# Substitutions in a minibinder against a DUF721 domain-containing protein

The target is a DUF721 domain-containing protein from unclassified Candidatus Peregrinibacteria.

Target sequence, possibly a single domain: MTKAANRYGVGKEIQAVKICHDFSQMIPVLFYDKETPEKYIKPAYFKKDMLVIEVESPAWAQEIIMRKPQIIDEMNKKAGRQIIKSLRTQLR

Starting minibinder: MKRRARRAASAFAELVLEVLPDDPTFQRLARAILSIVEEAPDGEPDPEADRRVIRAMRRSIRRAKRKGYDVFEYHLRIFLRLFERAAAA

Co-folded model of the target and the binder:
């Protein structure tokens, strides 16, 4: 979180947007073995160190759950710090 | 610049700087917005400064749309709407 973001009182909101944006951009990489994963997986929100992911079906929820440690690790590497502690899925 | 408009413009620019630190076009547009905000008199209407900020915001939004940055574009539009309301108030 930048000093300027803290000054204007929007730092947590900006962090959440960055996490969700970064996740959206990483979907094709994280699921390179799937056809058009970005159609079925979208970030919902980030709050209290938890990334909530909206999925089209229970099968996609299972794909997320199976890859949870990898997703968290890759997202935190991209963020440069341990910011995401958990993932949850919800049906669209 | 009216104070709420200043806050919205600053929040917009900070979102850009934080989310896309490596895109020089986004960085240039965000820094232009911050420069206008810093130069404009605090608490006083400044329609010319407001127009310049809106132009930079809209250019940023168009680029986000072209790149398919849907989450980012959505949030940029929120700050544009907040800026426009605050500047018109």
């Amino acid at each position: 979180m930048t000093k300027a973001a803290n000054r204007y009182g929007v730092g947590k909101e900006i962090q959440a947007v960055k996490i969700c944006h970064d996740f959206s951009q990483m979907i094709p990489v994280l699921f390179y073995d799937k056809e058009t994963p970005e159609k079925y997986i979208k970030p919902a929100y980030f709050k209290k160190d938890m990334l909530v992911i909206e999925v089209e079906s229970p099968a996609w929820a299972q794909e997320i759950i199976m890859r949870k440690p990898q997703i968290i690790d890759e997202m935190n590497k991209k963020a440069g710090r341990q910011i995401i502690k958990s993932l949850r899925t919800q049906l669209r | 610049m009216k104070r709420r408009a200043r806050r919205a413009a600053s929040a917009f620019a900070e979102l850009v700087l934080e989310v896309l630190p490596d895109d020089p076009t986004f960085q240039r547009l965000a820094r232009a917005i911050l420069s206008i905000v810093e130069e404009a008199p605090d608490g006083e209407p400044d329609p010319e400064a407001d127009r310049r900020v809106i132009r930079a915001m809209r250019r940023s939004i168009r680029r986000a749309k072209r790149k398919g940055y849907d989450v980012f574009e959505y949030h940029l539009r929120i700050f544009l709407r907040l800026f426009e309301r605050a500047a018109a108030a």

Every structure and binding outcome below is a computational prediction, not a measurement.

## L15I

Predicted affinity for L15I is lower than for the starting design, which is the first parent (the best design so far). Leu15, in binder helix 1, rests against target Ile14 and Val17, whereas the Ile15 candidate cannot be placed reliably. Both side chains are equally large and nonpolar, so shape probably matters here.

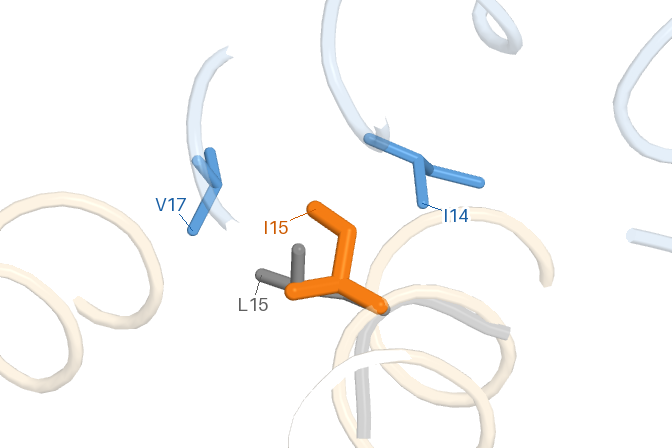
L15I beside target Ile14 and Val17, with the old side chain gray, the new one orange and target residues blue. The close-ups each come from a single predicted structure, whose polar contacts are dashed; the text counts only contacts that most of the models share.

## F72N

The F72N candidate is predicted to bind far more weakly than the parent. Phe72, in binder helix 4, only grazes target His21, yet asparagine leaves the binding mode uncertain. That faint contact hardly explains the drop; the position may need a nonpolar side chain to support local packing.

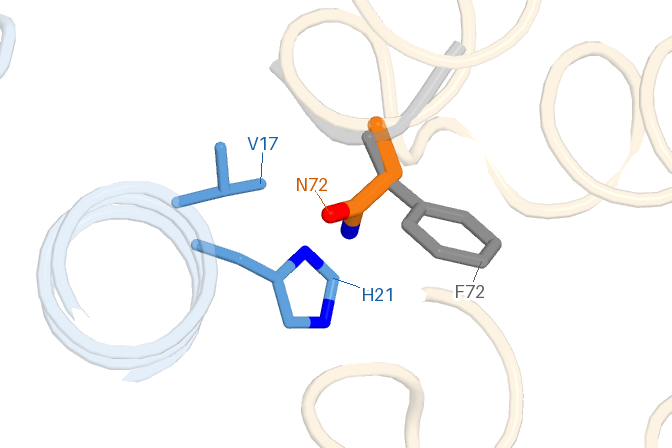
F72N overlaid on the parent's pose, with target Val17 and His21.

## Y74R

Y74R likely benefits binding, and this candidate becomes the parent. Tyr74 in binder helix 4 has no persistent partner on the target, while Arg74 hydrogen-bonds to the backbone of target Ala44. Arginine's reach and donor groups plausibly suit an exposed strand backbone. Binder Phe79 also gains packing against target Glu13.

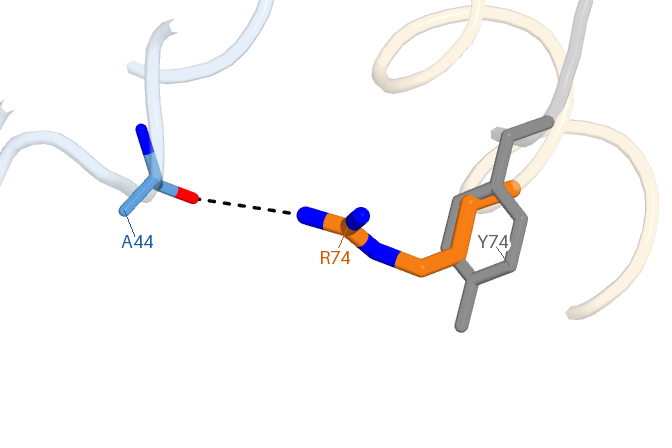
Y74R with target Ala44.

## Y69S/F79Y

Against the parent, Y69S/F79Y likely loses by a wide margin. Tyr69, in a binder loop, packs against target His21, and serine replaces that packing with a hydrogen bond. In binder helix 4, Tyr79 keeps phenylalanine's contact with target Glu13 and adds a hydrogen bond to it. Extra hydrogen bonds do not guarantee a better design, though this pair cannot show which substitution does the damage.

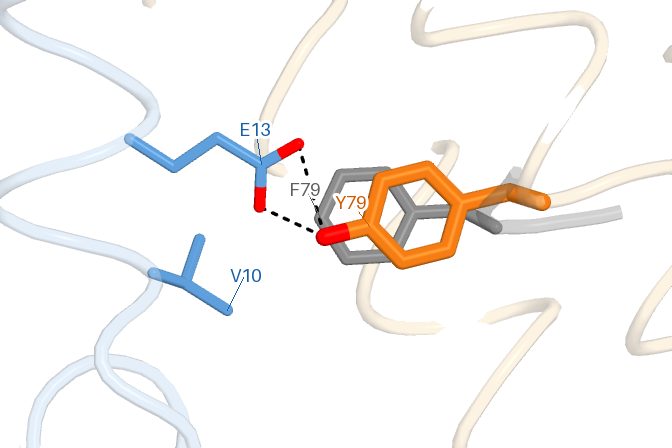
F79Y with target Val10 and Glu13.

## V19W/F79Y

V19W/F79Y seems, in the model, to strongly disfavor complex formation. In the parent, Val19 of helix 1 sits against target Val17, Lys18 and His21, and Phe79 meets target Glu13. The candidate has no dependable bound arrangement. Tryptophan may be too bulky for valine's space, but its effect cannot be separated from that of F79Y.

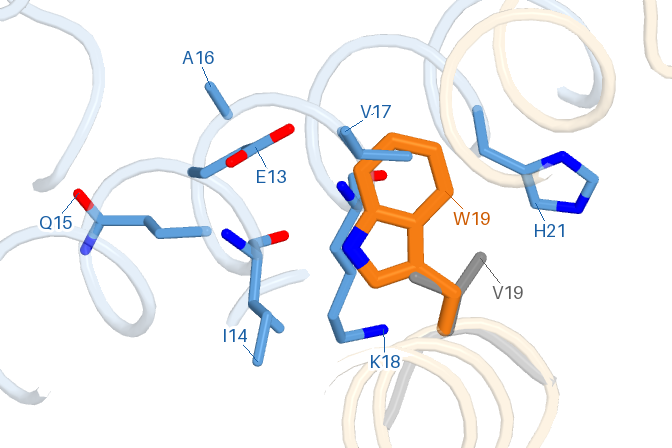
V19W overlaid on the parent's pose, near target Ile14, Val17, Lys18 and His21.

## A11I/V71L

With A11I/V71L, predicted binding holds about level, and the parent stays. Ile11 in binder helix 1 packs against target Val10, which alanine only brushes. Leu71 in helix 4 keeps valine's contact with target Cys20 and also reaches Val17. However, binder Val19 and Phe72 lose target Val17, and Arg74 loses its backbone hydrogen bond, so gains and losses may cancel.

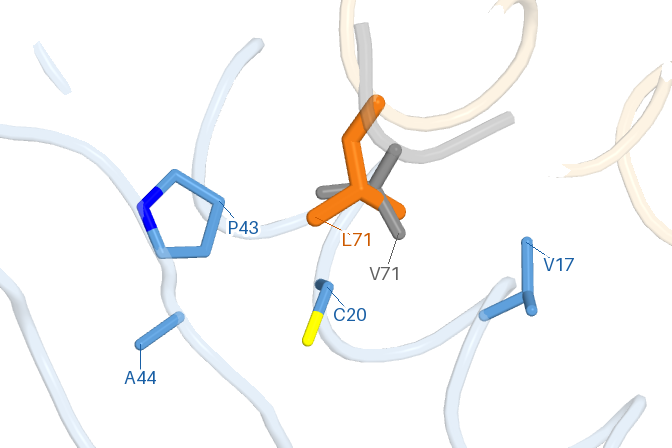
V71L with target Val17, Cys20, Pro43 and Ala44.

## L15P

Predicted affinity for L15P is severely compromised. Binder Leu15 covers target Ile14 and Val17, but no convincing complex emerges with proline. Proline lacks both leucine's reach and a backbone NH, so it probably distorts helix 1 as well as removing nonpolar contact.

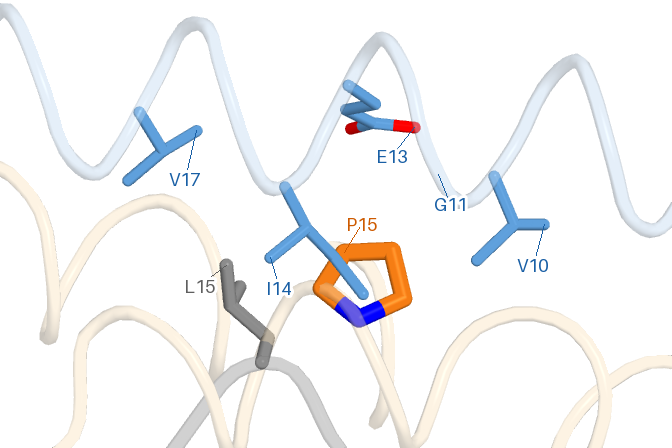
L15P overlaid on the parent's pose, near target Val10, Ile14 and Val17.

## F79G

The F79G candidate is expected to bind much more weakly than the parent. Binder Phe79 lies against target Glu13, and with glycine the placement becomes unreliable. Losing the ring removes packing surface, and glycine's flexibility may also loosen helix 4.

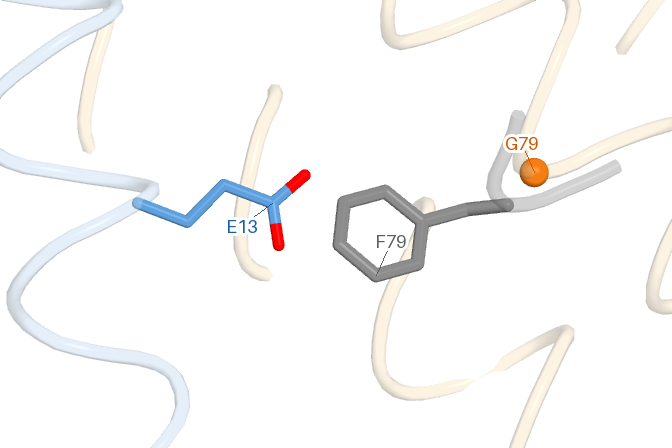
F79G with target Glu13.

## H75M

H75M is predicted to be very detrimental to binding. His75, in binder helix 4, touches target Glu13 and Val17 and hydrogen-bonds to the glutamate. Methionine touches both but cannot supply that bond, suggesting that the polar interaction matters. Elsewhere, binder Val19 loses target Val17 and binder Phe79 loses target Glu13, which may add to the cost.

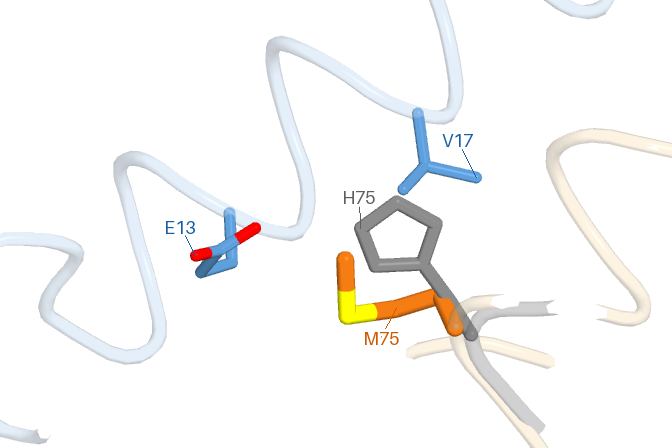
H75M with target Glu13 and Val17.

## E18W/H75K

Against the parent, E18W/H75K loses heavily on predicted binding. Glu18 in binder helix 1 normally leans on target Ile14, while His75 engages target Glu13 and Val17. The candidate's geometry is too uncertain to assign contacts. Lysine could in principle pair with glutamate, but no benefit is apparent, and neither substitution can be blamed alone.

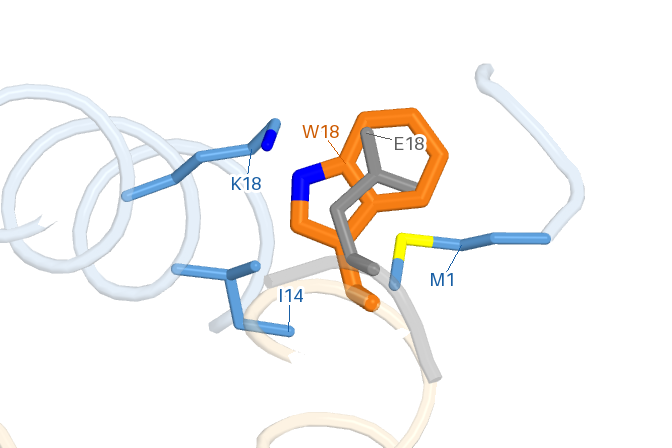
E18W with target Met1, Ile14 and Lys18.

## L15V

Relative to the parent, L15V is modelled to strongly disfavor complex formation. Binder Val15 still meets target Ile14 but no longer reaches Val17. Taken with isoleucine and proline, this suggests that the site needs leucine's length and branching pattern, and perhaps its preference for helices.

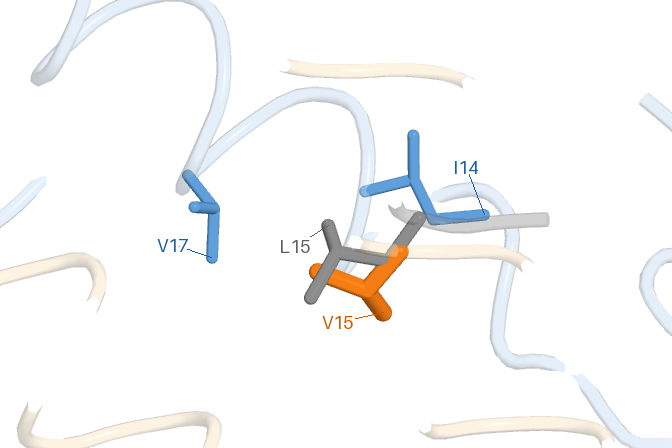
L15V with target Ile14 and Val17.

## V19Q/Y69N

With V19Q/Y69N, predicted binding worsens sharply. Binder Val19 and Tyr69 both contact target His21, and the valine also meets target Val17 and Lys18. Replacing them with amides gives no trustworthy complex. Polar groups may suit this patch poorly, although the share of each substitution is unknown.

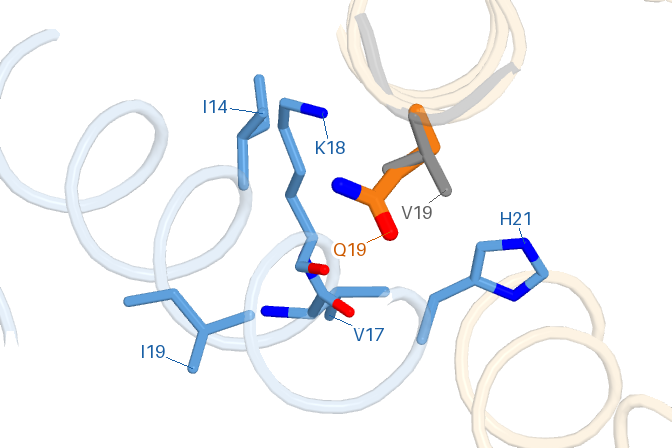
V19Q overlaid on the parent's pose, near target Val17, Lys18 and His21.

## R74F

R74F is expected to harm binding. Binder Phe74 cannot make arginine's hydrogen bond to target Ala44 and, like the earlier tyrosine, finds no lasting contact. Binder Tyr69 gains target Gln25, but binder Val19 and Phe72 lose target Val17, and binder Leu20 loses target His21. A long, flexible donor appears more useful here than a ring.

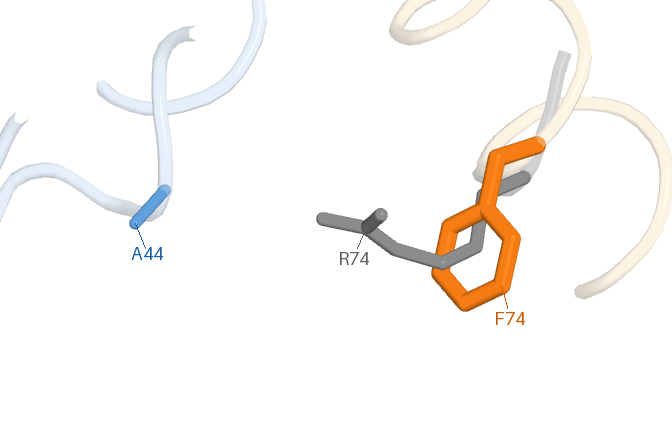
R74F with target Ala44.

## Y69S

Against the parent, Y69S loses badly on computed binding. Binder Ser69 still touches target His21 and even hydrogen-bonds to it, while binder Phe79 loses target Glu13. The small hydroxyl side chain is presumably a poor replacement for tyrosine's broad ring. This substitution alone could account for the poor showing of Y69S/F79Y, leaving the effect of F79Y unresolved.

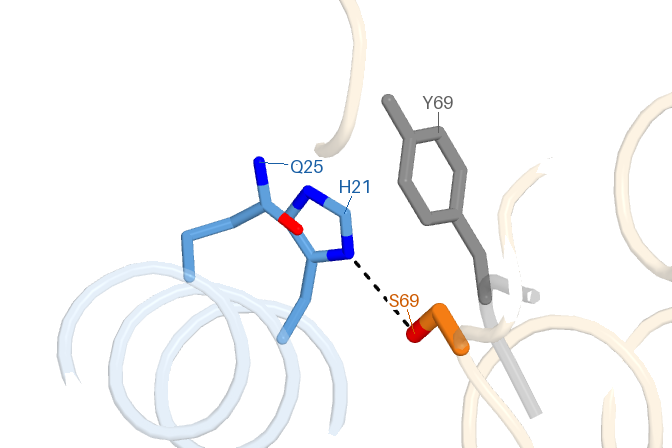
Y69S with target His21 and Gln25.

## F72V

F72V seems to favor complex formation in the model, and it joins Y74R in the parent. Binder Phe72 contacts target Val17 in this background, whereas Val72 settles against target His21. Binder Tyr69 gains target Gln25, but the hydrogen bonds from binder Arg74 and His75 and the packing of Phe79 drop out, so contacts alone do not explain the improvement. Given the asparagine result, a smaller side chain appears welcome provided it is nonpolar.

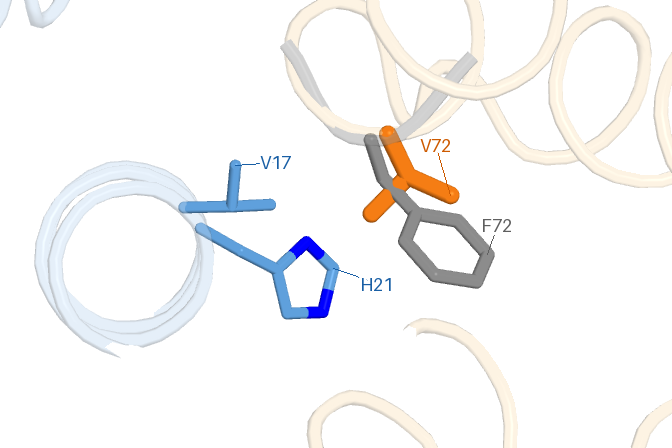
F72V with target Val17 and His21.

## V71Y

With V71Y, predicted binding worsens. Binder Tyr71 contacts target Val17 and Cys20 just as valine does, while binder Leu15 loses target Ile14. The larger ring gains no new partner and may nudge helix 1 out of position.

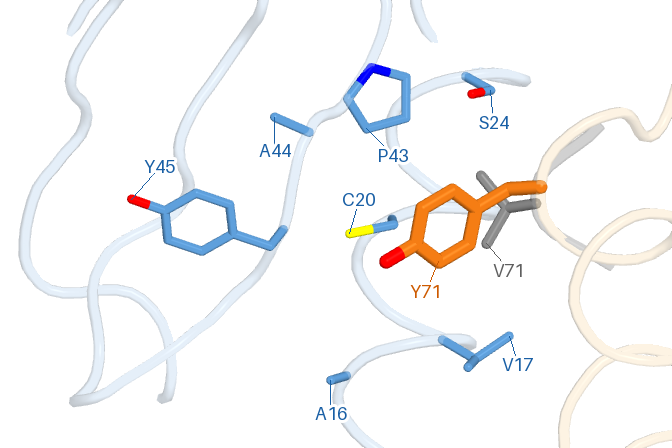
V71Y near target Val17, Cys20, Pro43 and Ala44.

## R7E/I78R

Predicted affinity for R7E/I78R is improved, and both substitutions are carried forward. In binder helix 1, Arg7 rests on target Tyr8, whereas Glu7 has no stable partner. In helix 4, Ile78 makes no consistent target contact, but Arg78 forms a salt bridge with target Glu13.

Elsewhere, binder Glu14 gains a salt bridge with the target's own Arg7. Binder Glu18 and Val71 pick up target Lys18 and Pro43, respectively, while binder Tyr69 loses target Gln25. Better charge matching is a plausible explanation, but the credit belongs to the pair.

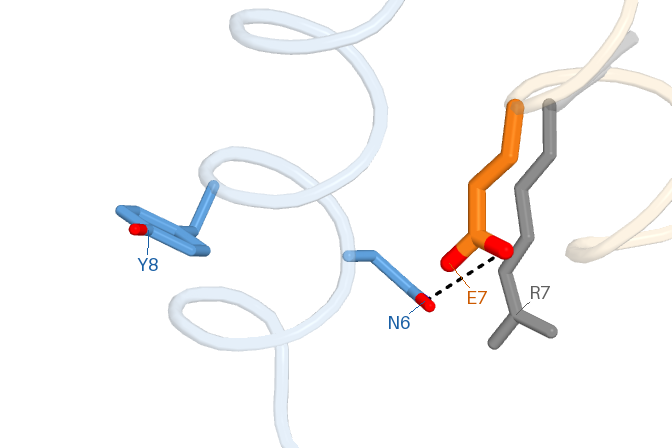
R7E with target Asn6 and Tyr8.

## E18D

The E18D candidate is predicted to bind about as strongly as the parent and is not kept. Binder Glu18 touches target Ile14 and Lys18, while the shorter aspartate retains only Ile14. Binder Val71 also loses target Pro43, so these lost contacts seem to contribute little.

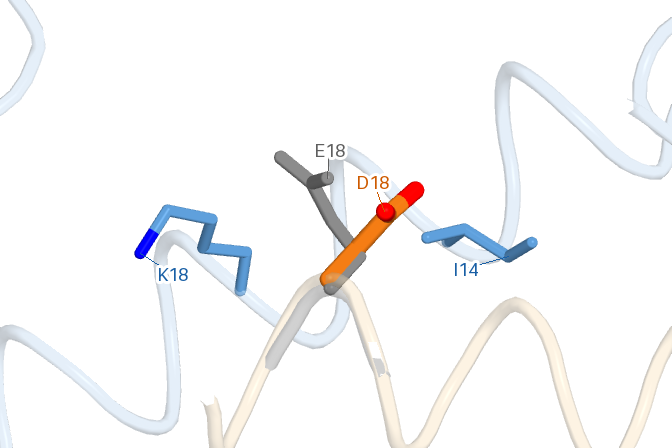
E18D with target Ile14 and Lys18.

## What the predictions favor

The best design overall is R7E/F72V/Y74R/I78R. It is predicted to bind far better than the start, and its interface is modelled with confidence. The Arg74 and His75 hydrogen bonds and the Phe79 packing that dropped out with F72V are present in this final model.

Final sequence: MKRRAREAASAFAELVLEVLPDDPTFQRLARAILSIVEEAPDGEPDPEADRRVIRAMRRSIRRAKRKGYDVVERHLRRFLRLFERAAAA

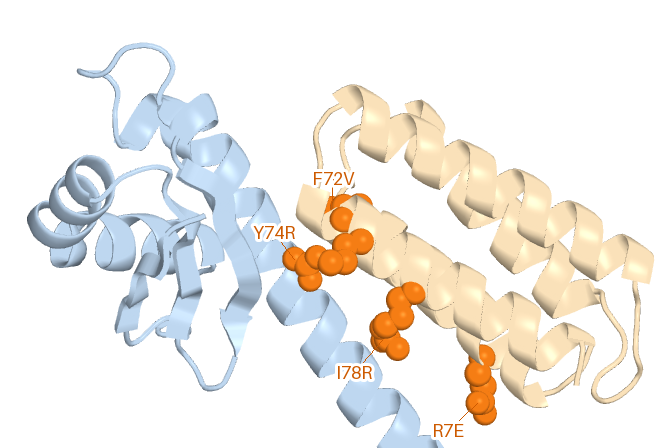
The whole final complex, with the target pale blue, the binder pale orange and side chains that differ from the start as orange spheres.

The predictions favor closely fitted nonpolar side chains along the target helix bearing Ile14, Val17, Cys20 and His21. On the binder, that means leucine at 15, valine at 72, a modest aliphatic residue at 71 and tyrosine's ring at 69. Val19 also looks worth keeping, though it was only changed in pairs.

Around that core, they favor polar groups with specific partners. Binder Arg74 reaches the backbone of target Ala44, and binder Glu14 pairs with target Arg7. Target Glu13 takes a hydrogen bond from binder His75, a salt bridge from Arg78 and packing from Phe79.

On the binder, they disfavor beta-branched residues or proline at 15, serine at 69, tyrosine at 71, asparagine at 72, aromatic rings at 74, methionine at 75 and glycine at 79.